Substitutions in a minibinder against YjcQ

A tryptophan, the only one in the chain, sits on a helix near the N-terminus of the bacterial protein YjcQ. That protein was the target here, and the binder was a helical miniprotein of 86 residues. Every structure and binding outcome below came from computation, not from experiment.

Target sequence: MLKIYDKAQWHIDGGEDKISVVDKLKIILYFLLDRGLLSSEGKEIVDLGIDSSISIHEKMLTQEGQKFMDEYYDKVIGKSKKEIIAALEKDFDDFRL

Starting binder sequence: SIVEFYIKLSKSGDDDEVIEELEALYNFLERALNFLRAQRGAGGANYRYRRYRRRREEDPEIDEIEYELTVLKKLIDKLKEKKASQ

Predicted complex (target, then binder):
């Protein structure tokens, strides 16, 4: 069974602002890219461009990326855009320990 | 994965031929998705309005086809944009 961690459309369907949702998911996906947590498939999909059709599918992640997202994603997505980068950095530092 | 195959296909050959093939794959999968949704009833579509922060009932066949369609759409759009800019 394949796991989908999130889809931009889920938040938009829930009434959130499209631009804000996409901006948050960009921050998360670029963080995963910068830390080497995206698979080759994930890197290619991010290279195609991140818009409101984006999802975060487990196939887009390395096994390490999947473990990180399994533990921290639900807490991270609840943060504001201003908080989310610092939260990701702290969580990744904790994850590596 | 089949998505990685679609990505490789998008980079092969003549853009017009590739767009035609990707659109054929898209249309095939869209029909398959419509069939699966009809087979499982209208209730599946309605639960998406409440998906934020809640795990919807998993349907791995529908989820996989939706993922594949999203990537195919992006590949087709990118190739059409490239062609239009030439």
């Amino acid at each position: 069974m394949l796991k989908i961690y999130d889809k931009a459309q889920w938040h938009i369907d829930g009434g959130e602002d499209k631009i804000s949702v996409v901006d948050k998911l960009k921050i998360i996906l670029y963080f995963l890219l910068d830390r080497g947590l995206l698979s080759s498939e994930g890197k290619e999909i991010v290279d195609l461009g991140i818009d409101s059709s984006i999802s975060i599918h487990e196939k887009m992640l390395t096994q390490e990326g999947q473990k990180f997202m399994d533990e921290y994603y639900d807490k991270v997505i609840g943060k504001s855009k201003k908080e989310i980068i610092a939260a990701l950095e702290k969580d990744f530092d904790d994850f590596r320990l | 994965s089949i998505v990685e195959f679609y990505i490789k296909l998008s980079k092969s050959g003549d853009d017009d031929e590739v767009i035609e093939e990707l659109e054929a794959l898209y249309n095939f999968l869209e029909r398959a998705l419509n069939f699966l949704r009809a087979q499982r009833g209208a209730g599946g579509a309605n639960y998406r309005y409440r998906r934020y922060r809640r795990r919807r009932e998993e349907d791995p066949e529908i989820d996989e086809i939706e993922y594949e369609l999203t990537v195919l759409k992006k590949l087709i759009d990118k190739l059409k944009e490239k062609k239009a800019s030439q």

The tryptophan is the target's Trp10. In the starting model, the binder's first helix lay against target Ser40, Glu41 and Glu44, while its fifth helix ran across target Ile45, Leu48, Asp51, Ser53 and His57. Each mutant was built on the best design so far, called the baseline, and compared with it.

With I7R+V71S, the complex was predicted to form far less readily. Binder Ile7 had rested against target Glu44, and Val71 against target Ile45. The mutant could not be placed on the target with confidence, so its contacts were unknown. Losing two nonpolar side chains probably spoiled the fit, although either could have been responsible.

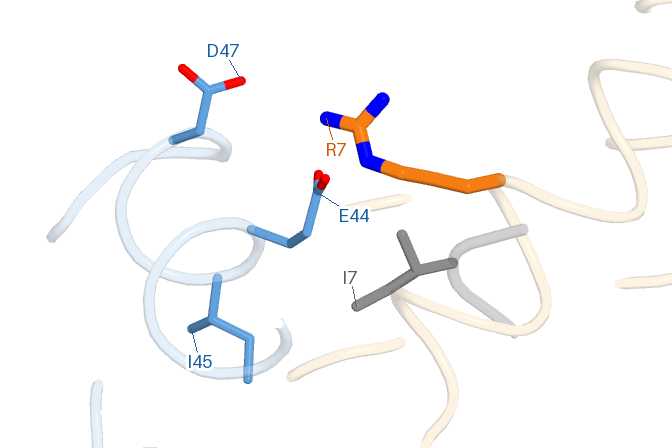
I7R laid onto the earlier pose near target Glu44, Ile45 and Asp47, with the old side chain gray, the new one orange and target residues blue. Throughout, dashed lines are the polar contacts of just the one model drawn; the text goes by what most predictions agree on, which may be fewer bonds.

Once E4M+P60D was made, the binder was expected to grip more tightly, and this became the baseline. Binder Glu4 had hydrogen-bonded to target Ser40 but sat near the like charge of Glu41. Met4 instead lay along Ser40, Glu41 and Glu44. A flexible, uncharged side chain can cover the carbon stems of glutamates without repelling them, which plausibly helped. Binder position 60 made no lasting contact, though its contribution was not tested separately.

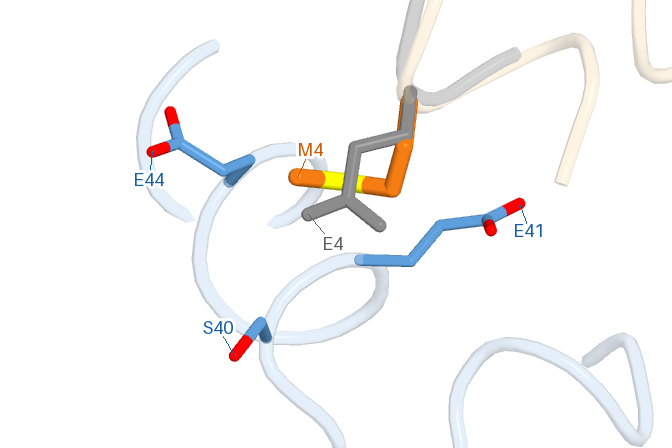
E4M beside target Ser40, Glu41 and Glu44.

Predicted affinity for Y47K+R54E stayed about the same, so the baseline stood. Binder Tyr47 had grazed target Asp13, whereas Lys47 leaned on target Trp10, and binder position 54 remained out of contact. A new contact alone did not guarantee a gain.

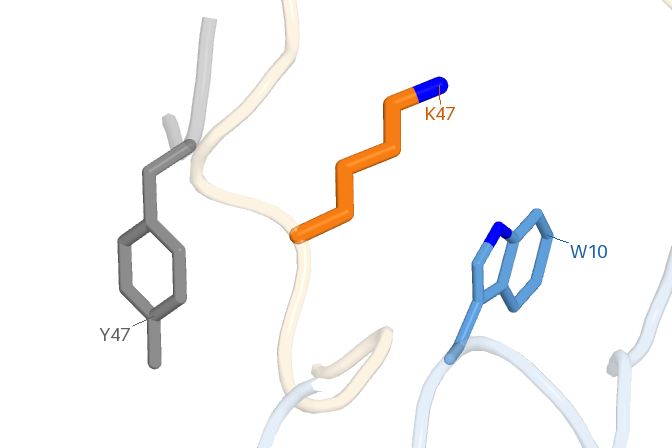
Y47K near target Trp10, with the old binder laid onto the new pose.

For M4N+E64K, the computed verdict was severe impairment. The shorter binder Asn4 only brushed target Glu41. Binder Glu64 had hydrogen-bonded to target His57 and formed a salt bridge with Lys59, but Lys64 merely grazed Leu2. Both lost packing and a positive charge where target Lys59 had found an acid were reasonable suspects.

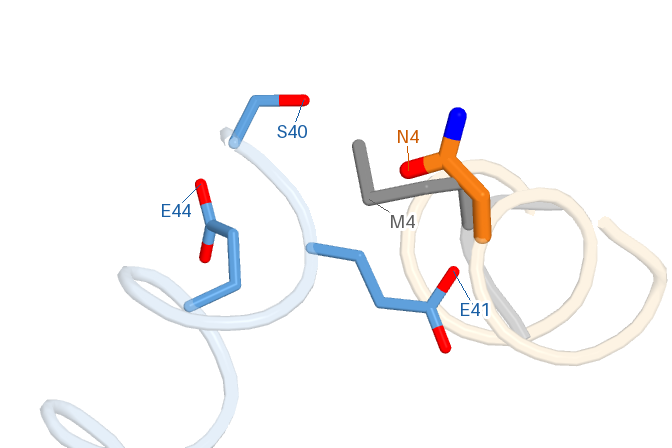
M4N beside target Ser40, Glu41 and Glu44.

Under Y47D+R50K+K74R, modelled affinity moved sharply downward. Binder Arg74 kept the lysine's contacts with target Leu48 and Asp51, but exchanged a hydrogen bond to the Gly49 backbone for one to Ser53. Binder Asp47 and Lys50 just skimmed target Trp10, and a new salt bridge from binder Arg51 to target Asp74 did not compensate. Arginine's broad tip may have fitted less well, or Asp47 may have been unwelcome near target Asp13.

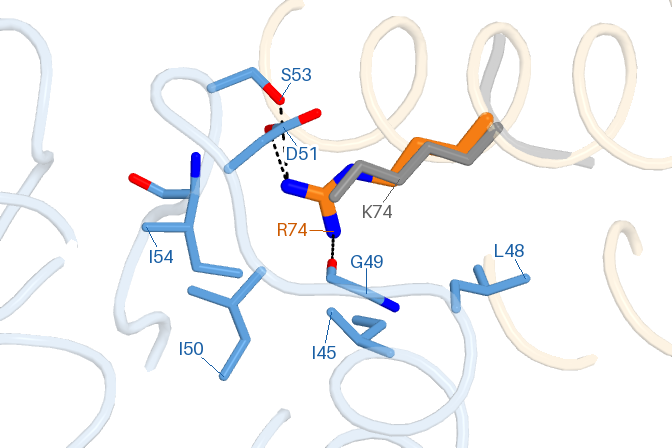
K74R among target Leu48, Gly49, Asp51, Ser53 and their neighbors.

With T70D alone, the complex was predicted to form more readily, and the substitution was carried forward. Binder Asp70 lay against target Ser53 as the threonine had, but brought a negative charge close to target Asp51. Meanwhile, binder Met4 lost touch with target Ser40, and binder Glu64 lost its bridge to target Lys59. These contacts did not explain the gain.

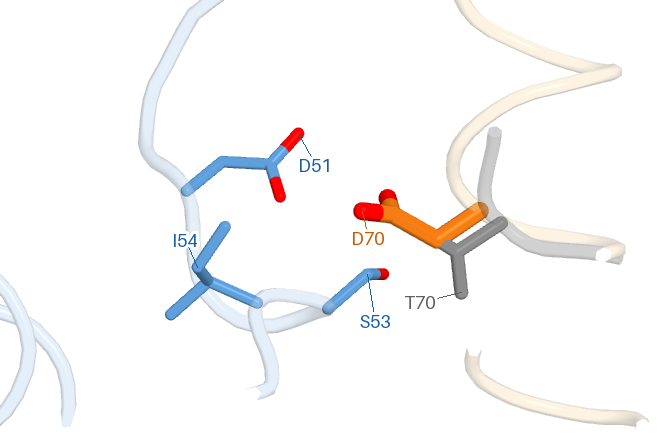
T70D beside target Asp51, Ser53 and Ile54.

Once R50Q+E64K+K78R was made, the expected grip was looser than the baseline's. Binder Arg78 kept the salt bridge to target Asp47 and added contacts with its backbone and with Leu48, while binder Gln50 grazed target Trp10 as before. Binder Lys64, however, gave up target Leu2 and His57. E64K had now appeared twice in predicted losses, making it the likeliest cause, though it was never isolated.

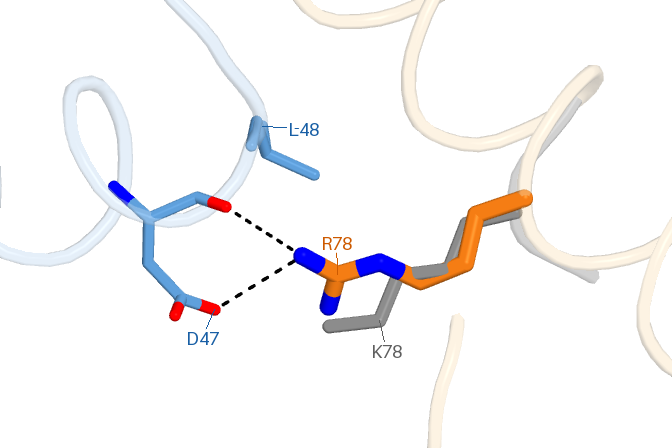
K78R beside target Asp47 and Leu48.

Predicted affinity for K11N+Y47H+D70N went down steeply. Binder Asn11 lost the salt bridge to target Glu44, and binder His47 left target Asp13. Binder Asn70 removed the like-charge pairing and hydrogen-bonded to the target's Ser53 backbone, and binder Glu64 regained target Lys59, yet neither rescued the mutant. The missing bridge at position 11, or the missing acid at 70, could have accounted for the drop.

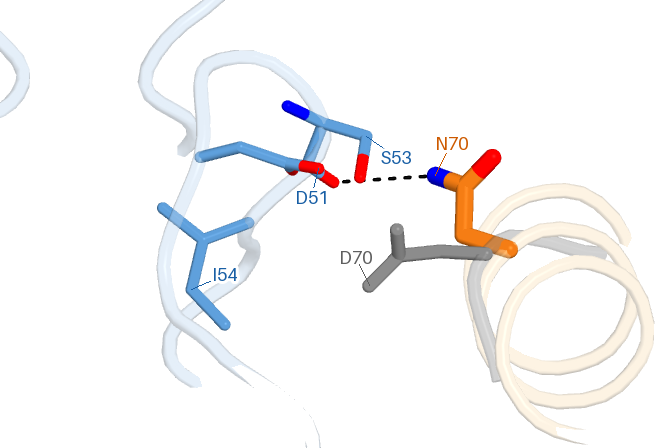
D70N beside target Asp51, Ser53 and Ile54.

For R55F+L75F, the prediction was a large impairment. Binder Arg55 had lain against target Trp10, but Phe55 made no lasting contact. Binder Phe75 only skimmed target Leu48, which the leucine had fitted against, and binder Glu64 lost its packing with target His57 while regaining Lys59. The rigid rings apparently could not follow the same surfaces.

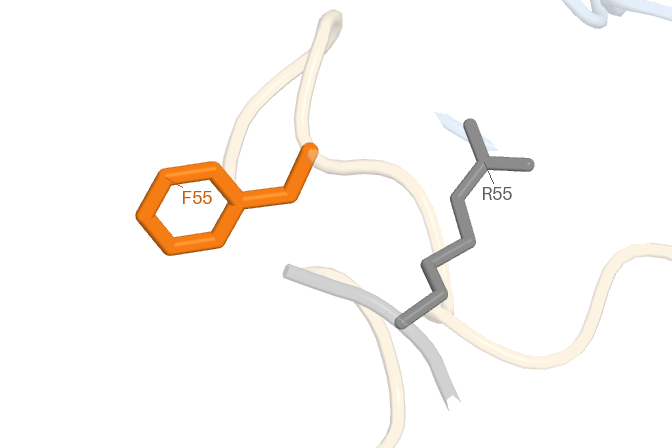
R55F with the old binder laid onto the new pose and no target residue near enough to draw.

Under Y47L+R48S+R55K, computed affinity hardly moved, and the baseline was kept. Binder Leu47 brushed target Asp13 and Gly14, binder position 48 stayed clear, and binder Lys55 retained a light touch on target Trp10. A long, positive side chain seemed sufficient at 55 in this pose.

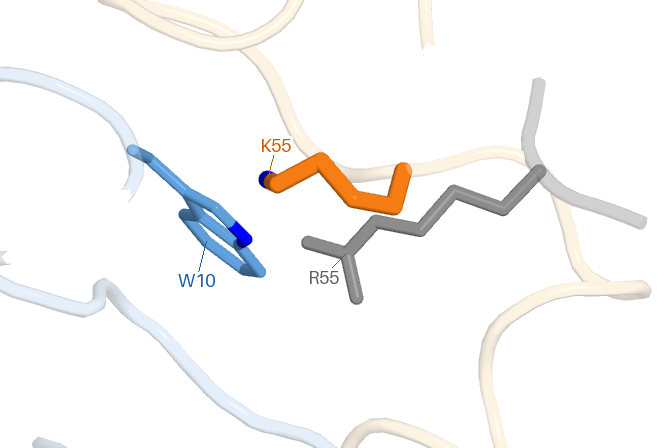
R55K near target Trp10, with the old binder laid onto the new pose.

With R48I+R50Y+K74V, the complex was predicted to form much less readily. Binder Val74 still met target Leu48 but could bond with neither Gly49 nor Asp51. Binder Tyr50 settled against target Trp10, and binder Ile48 made no contact. The binder also moved, gaining some contacts but separating its Ile7 from target Glu44 and its Glu64 from target His57. Both replacements of Lys74 had forfeited the Gly49 backbone bond, suggesting that it mattered.

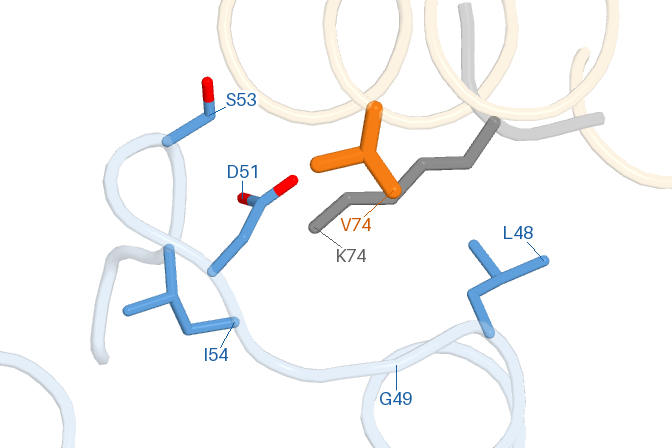
K74V among target Leu48, Gly49, Asp51, Ser53 and Ile54.

Once F35E+A45G+D59H was made, the modelled grip tightened, giving a new baseline. None of these binder positions had held the target, and 35 and 45 still did not. Binder His59, though, hydrogen-bonded to the backbone of target Leu2 and Ile4 and nestled against Lys3, Ile4 and Trp10. The binder repositioned, bringing its Tyr52 onto target Asp6 and Trp10, while its Asp63 lost target Ile4 and the bridge to Lys7. Histidine offers both a flat ring and hydrogen-bonding nitrogens, making it the probable, but not isolated, source of the gain.

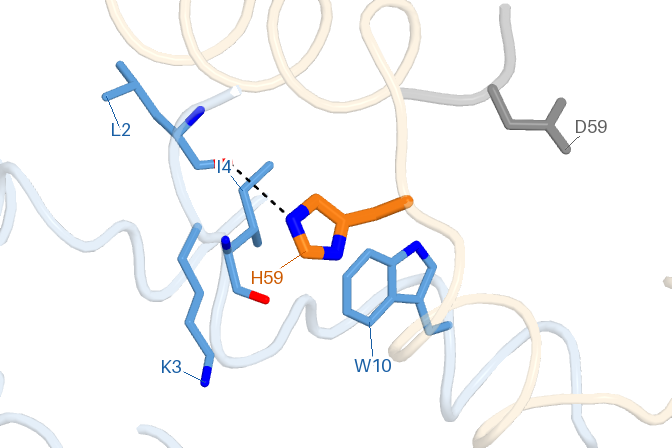
D59H near target Leu2, Lys3, Ile4 and Trp10, with the old binder laid onto the new pose.

Predicted affinity for K11R+E23T stayed level, and the baseline remained. Binder Arg11 preserved the salt bridge to target Glu44, and binder position 23 was out of contact throughout.

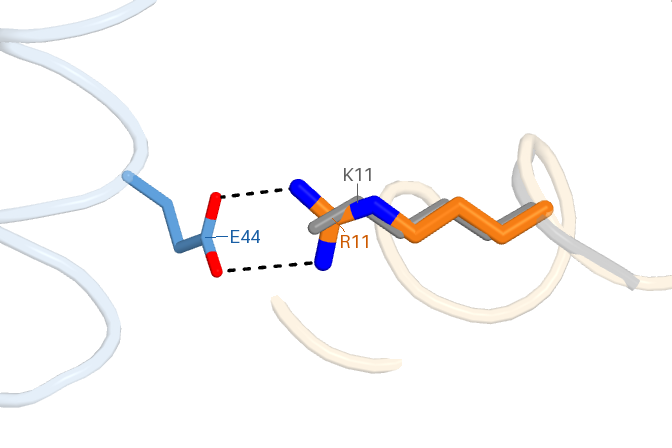
K11R beside target Glu44.

For K73R, the computed verdict was no real change. Neither side chain at binder position 73 engaged the target, even though it sat next to Lys74 in the sequence. Consecutive residues on a helix point about 100 degrees apart.

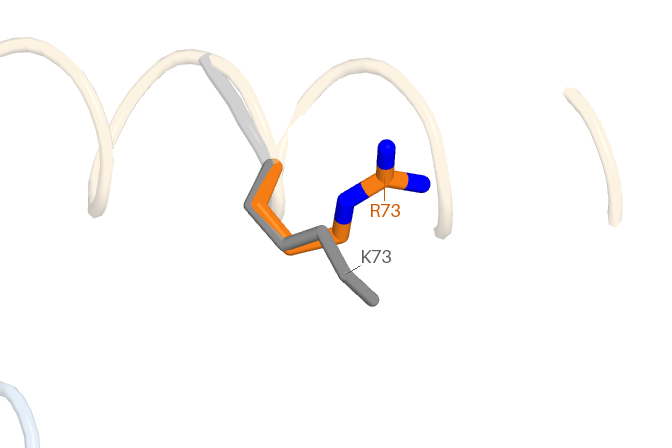
K73R, with no target residue near enough to draw.

Under R55V+H59D, predicted affinity moved downward. Binder Val55 lost the arginine's contact with target Trp10 and its salt bridge to Asp13, and binder Asp59 lost all of the histidine's contacts. The binder moved again, its Tyr52 leaving the target and its Asp63 returning to target Ile4 and Lys7. This reversal supported the idea that His59 held the newer pose, although R55V could have shared in the loss.

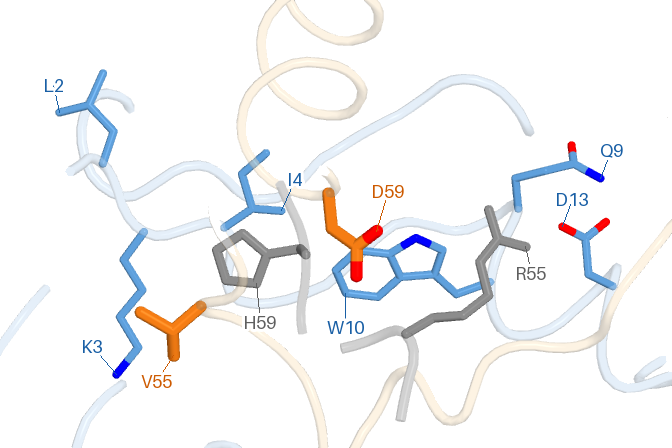
H59D and R55V near target Leu2, Lys3, Ile4, Trp10 and Asp13.

With E17D+K73R, the complex was expected to form about as readily as the baseline's. Both binder positions stayed out of contact and kept their charge, so the mutant offered nothing to carry forward.

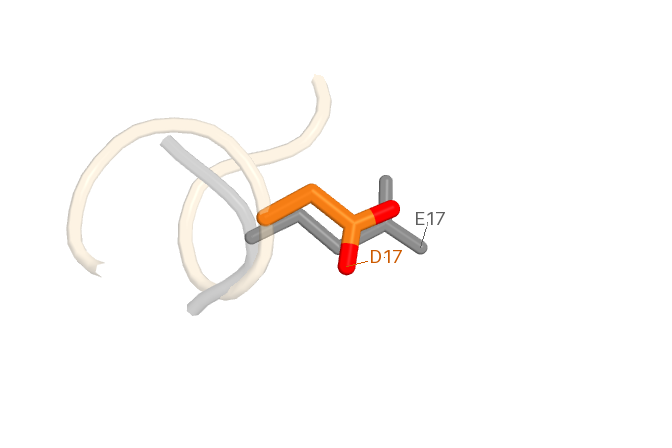
E17D, with no target residue near enough to draw.

Once K11R was made on its own, the predicted grip was about as tight as before, and lysine stayed. The bridge to target Glu44 persisted, suggesting that either long, positive side chain would serve.

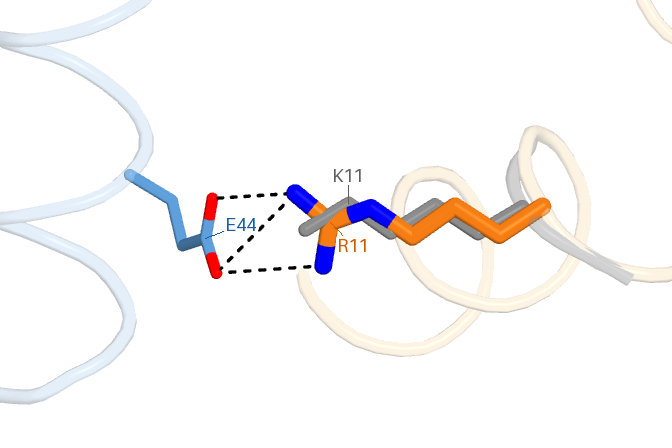
K11R alongside target Glu44.

Predicted affinity for Y47L was essentially unchanged, so it was not kept. In this pose neither side chain at binder position 47 held the target, and a restored bridge from binder Asp63 to target Lys7 brought no clear benefit.

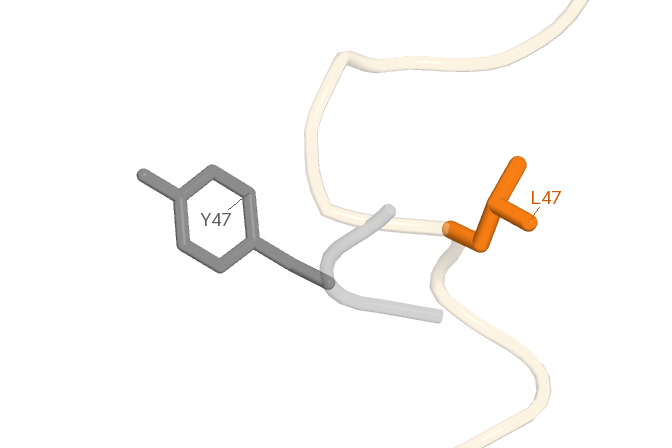
Y47L with the old binder laid onto the new pose and no target residue near enough to draw.

For G44P, the modelled verdict was no change, and the baseline stood. Proline often disrupts helices, but binder position 44 lay near the start of one, where it is more easily tolerated, and it made no lasting target contact.

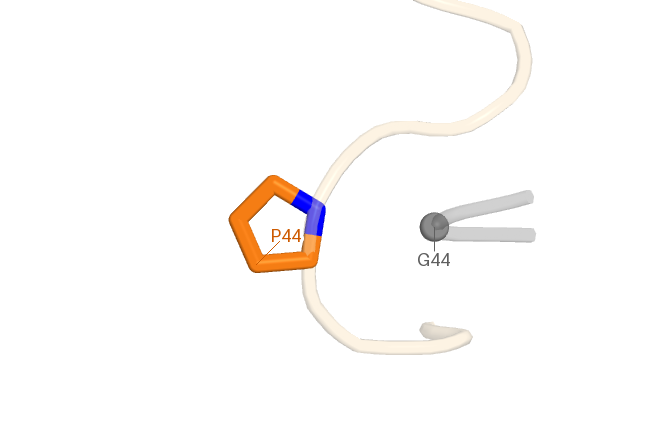
G44P with the old binder laid onto the new pose and no target residue near enough to draw.

The best design overall carried E4M+F35E+A45G+D59H+P60D+T70D. It was predicted to bind far better than the starting binder, with a confidently modelled interface.

Final binder sequence: SIVMFYIKLSKSGDDDEVIEELEALYNFLERALNELRAQRGAGGGNYRYRRYRRRREEHDEIDEIEYELDVLKKLIDKLKEKKASQ

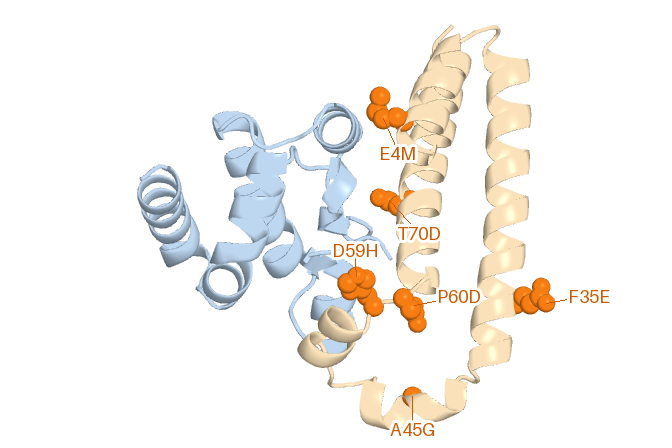
The final complex, with the target pale blue, the binder pale orange and side chains that differ from the start as orange spheres.

The predictions favored a binder that reached both the target's Trp10 region and its stretch from Glu41 to His57. Around Trp10, they favored binder His59 bonding to the target's N-terminal backbone, with Tyr52 and a long, positive residue at 55 against the ring. Binder Arg56 and Asp63 also met Trp10, but were never varied. Opposite target Glu41 and Glu44, they favored methionine at binder position 4, isoleucine at 7, and lysine or arginine at 11.

Along the binder's fifth helix, the predictions favored Glu64 facing target His57, Val71 and Leu75 against target Ile45 and Leu48, and Lys74 reaching target Gly49 and Asp51. Binder Tyr67, also never varied, spanned target Glu41, Ile45 and His57. Aspartate was preferred to threonine at binder position 70, for reasons the contacts left unclear.

The changes to avoid were those that accompanied predicted losses: reversing the charge at binder position 64, replacing Lys74, shortening 4, 11 or 55, putting charged or polar residues at 7 and 71, and placing phenylalanine at 55 and 75. Each was tested only alongside other substitutions, so these warnings applied more firmly to the combinations than to any single change.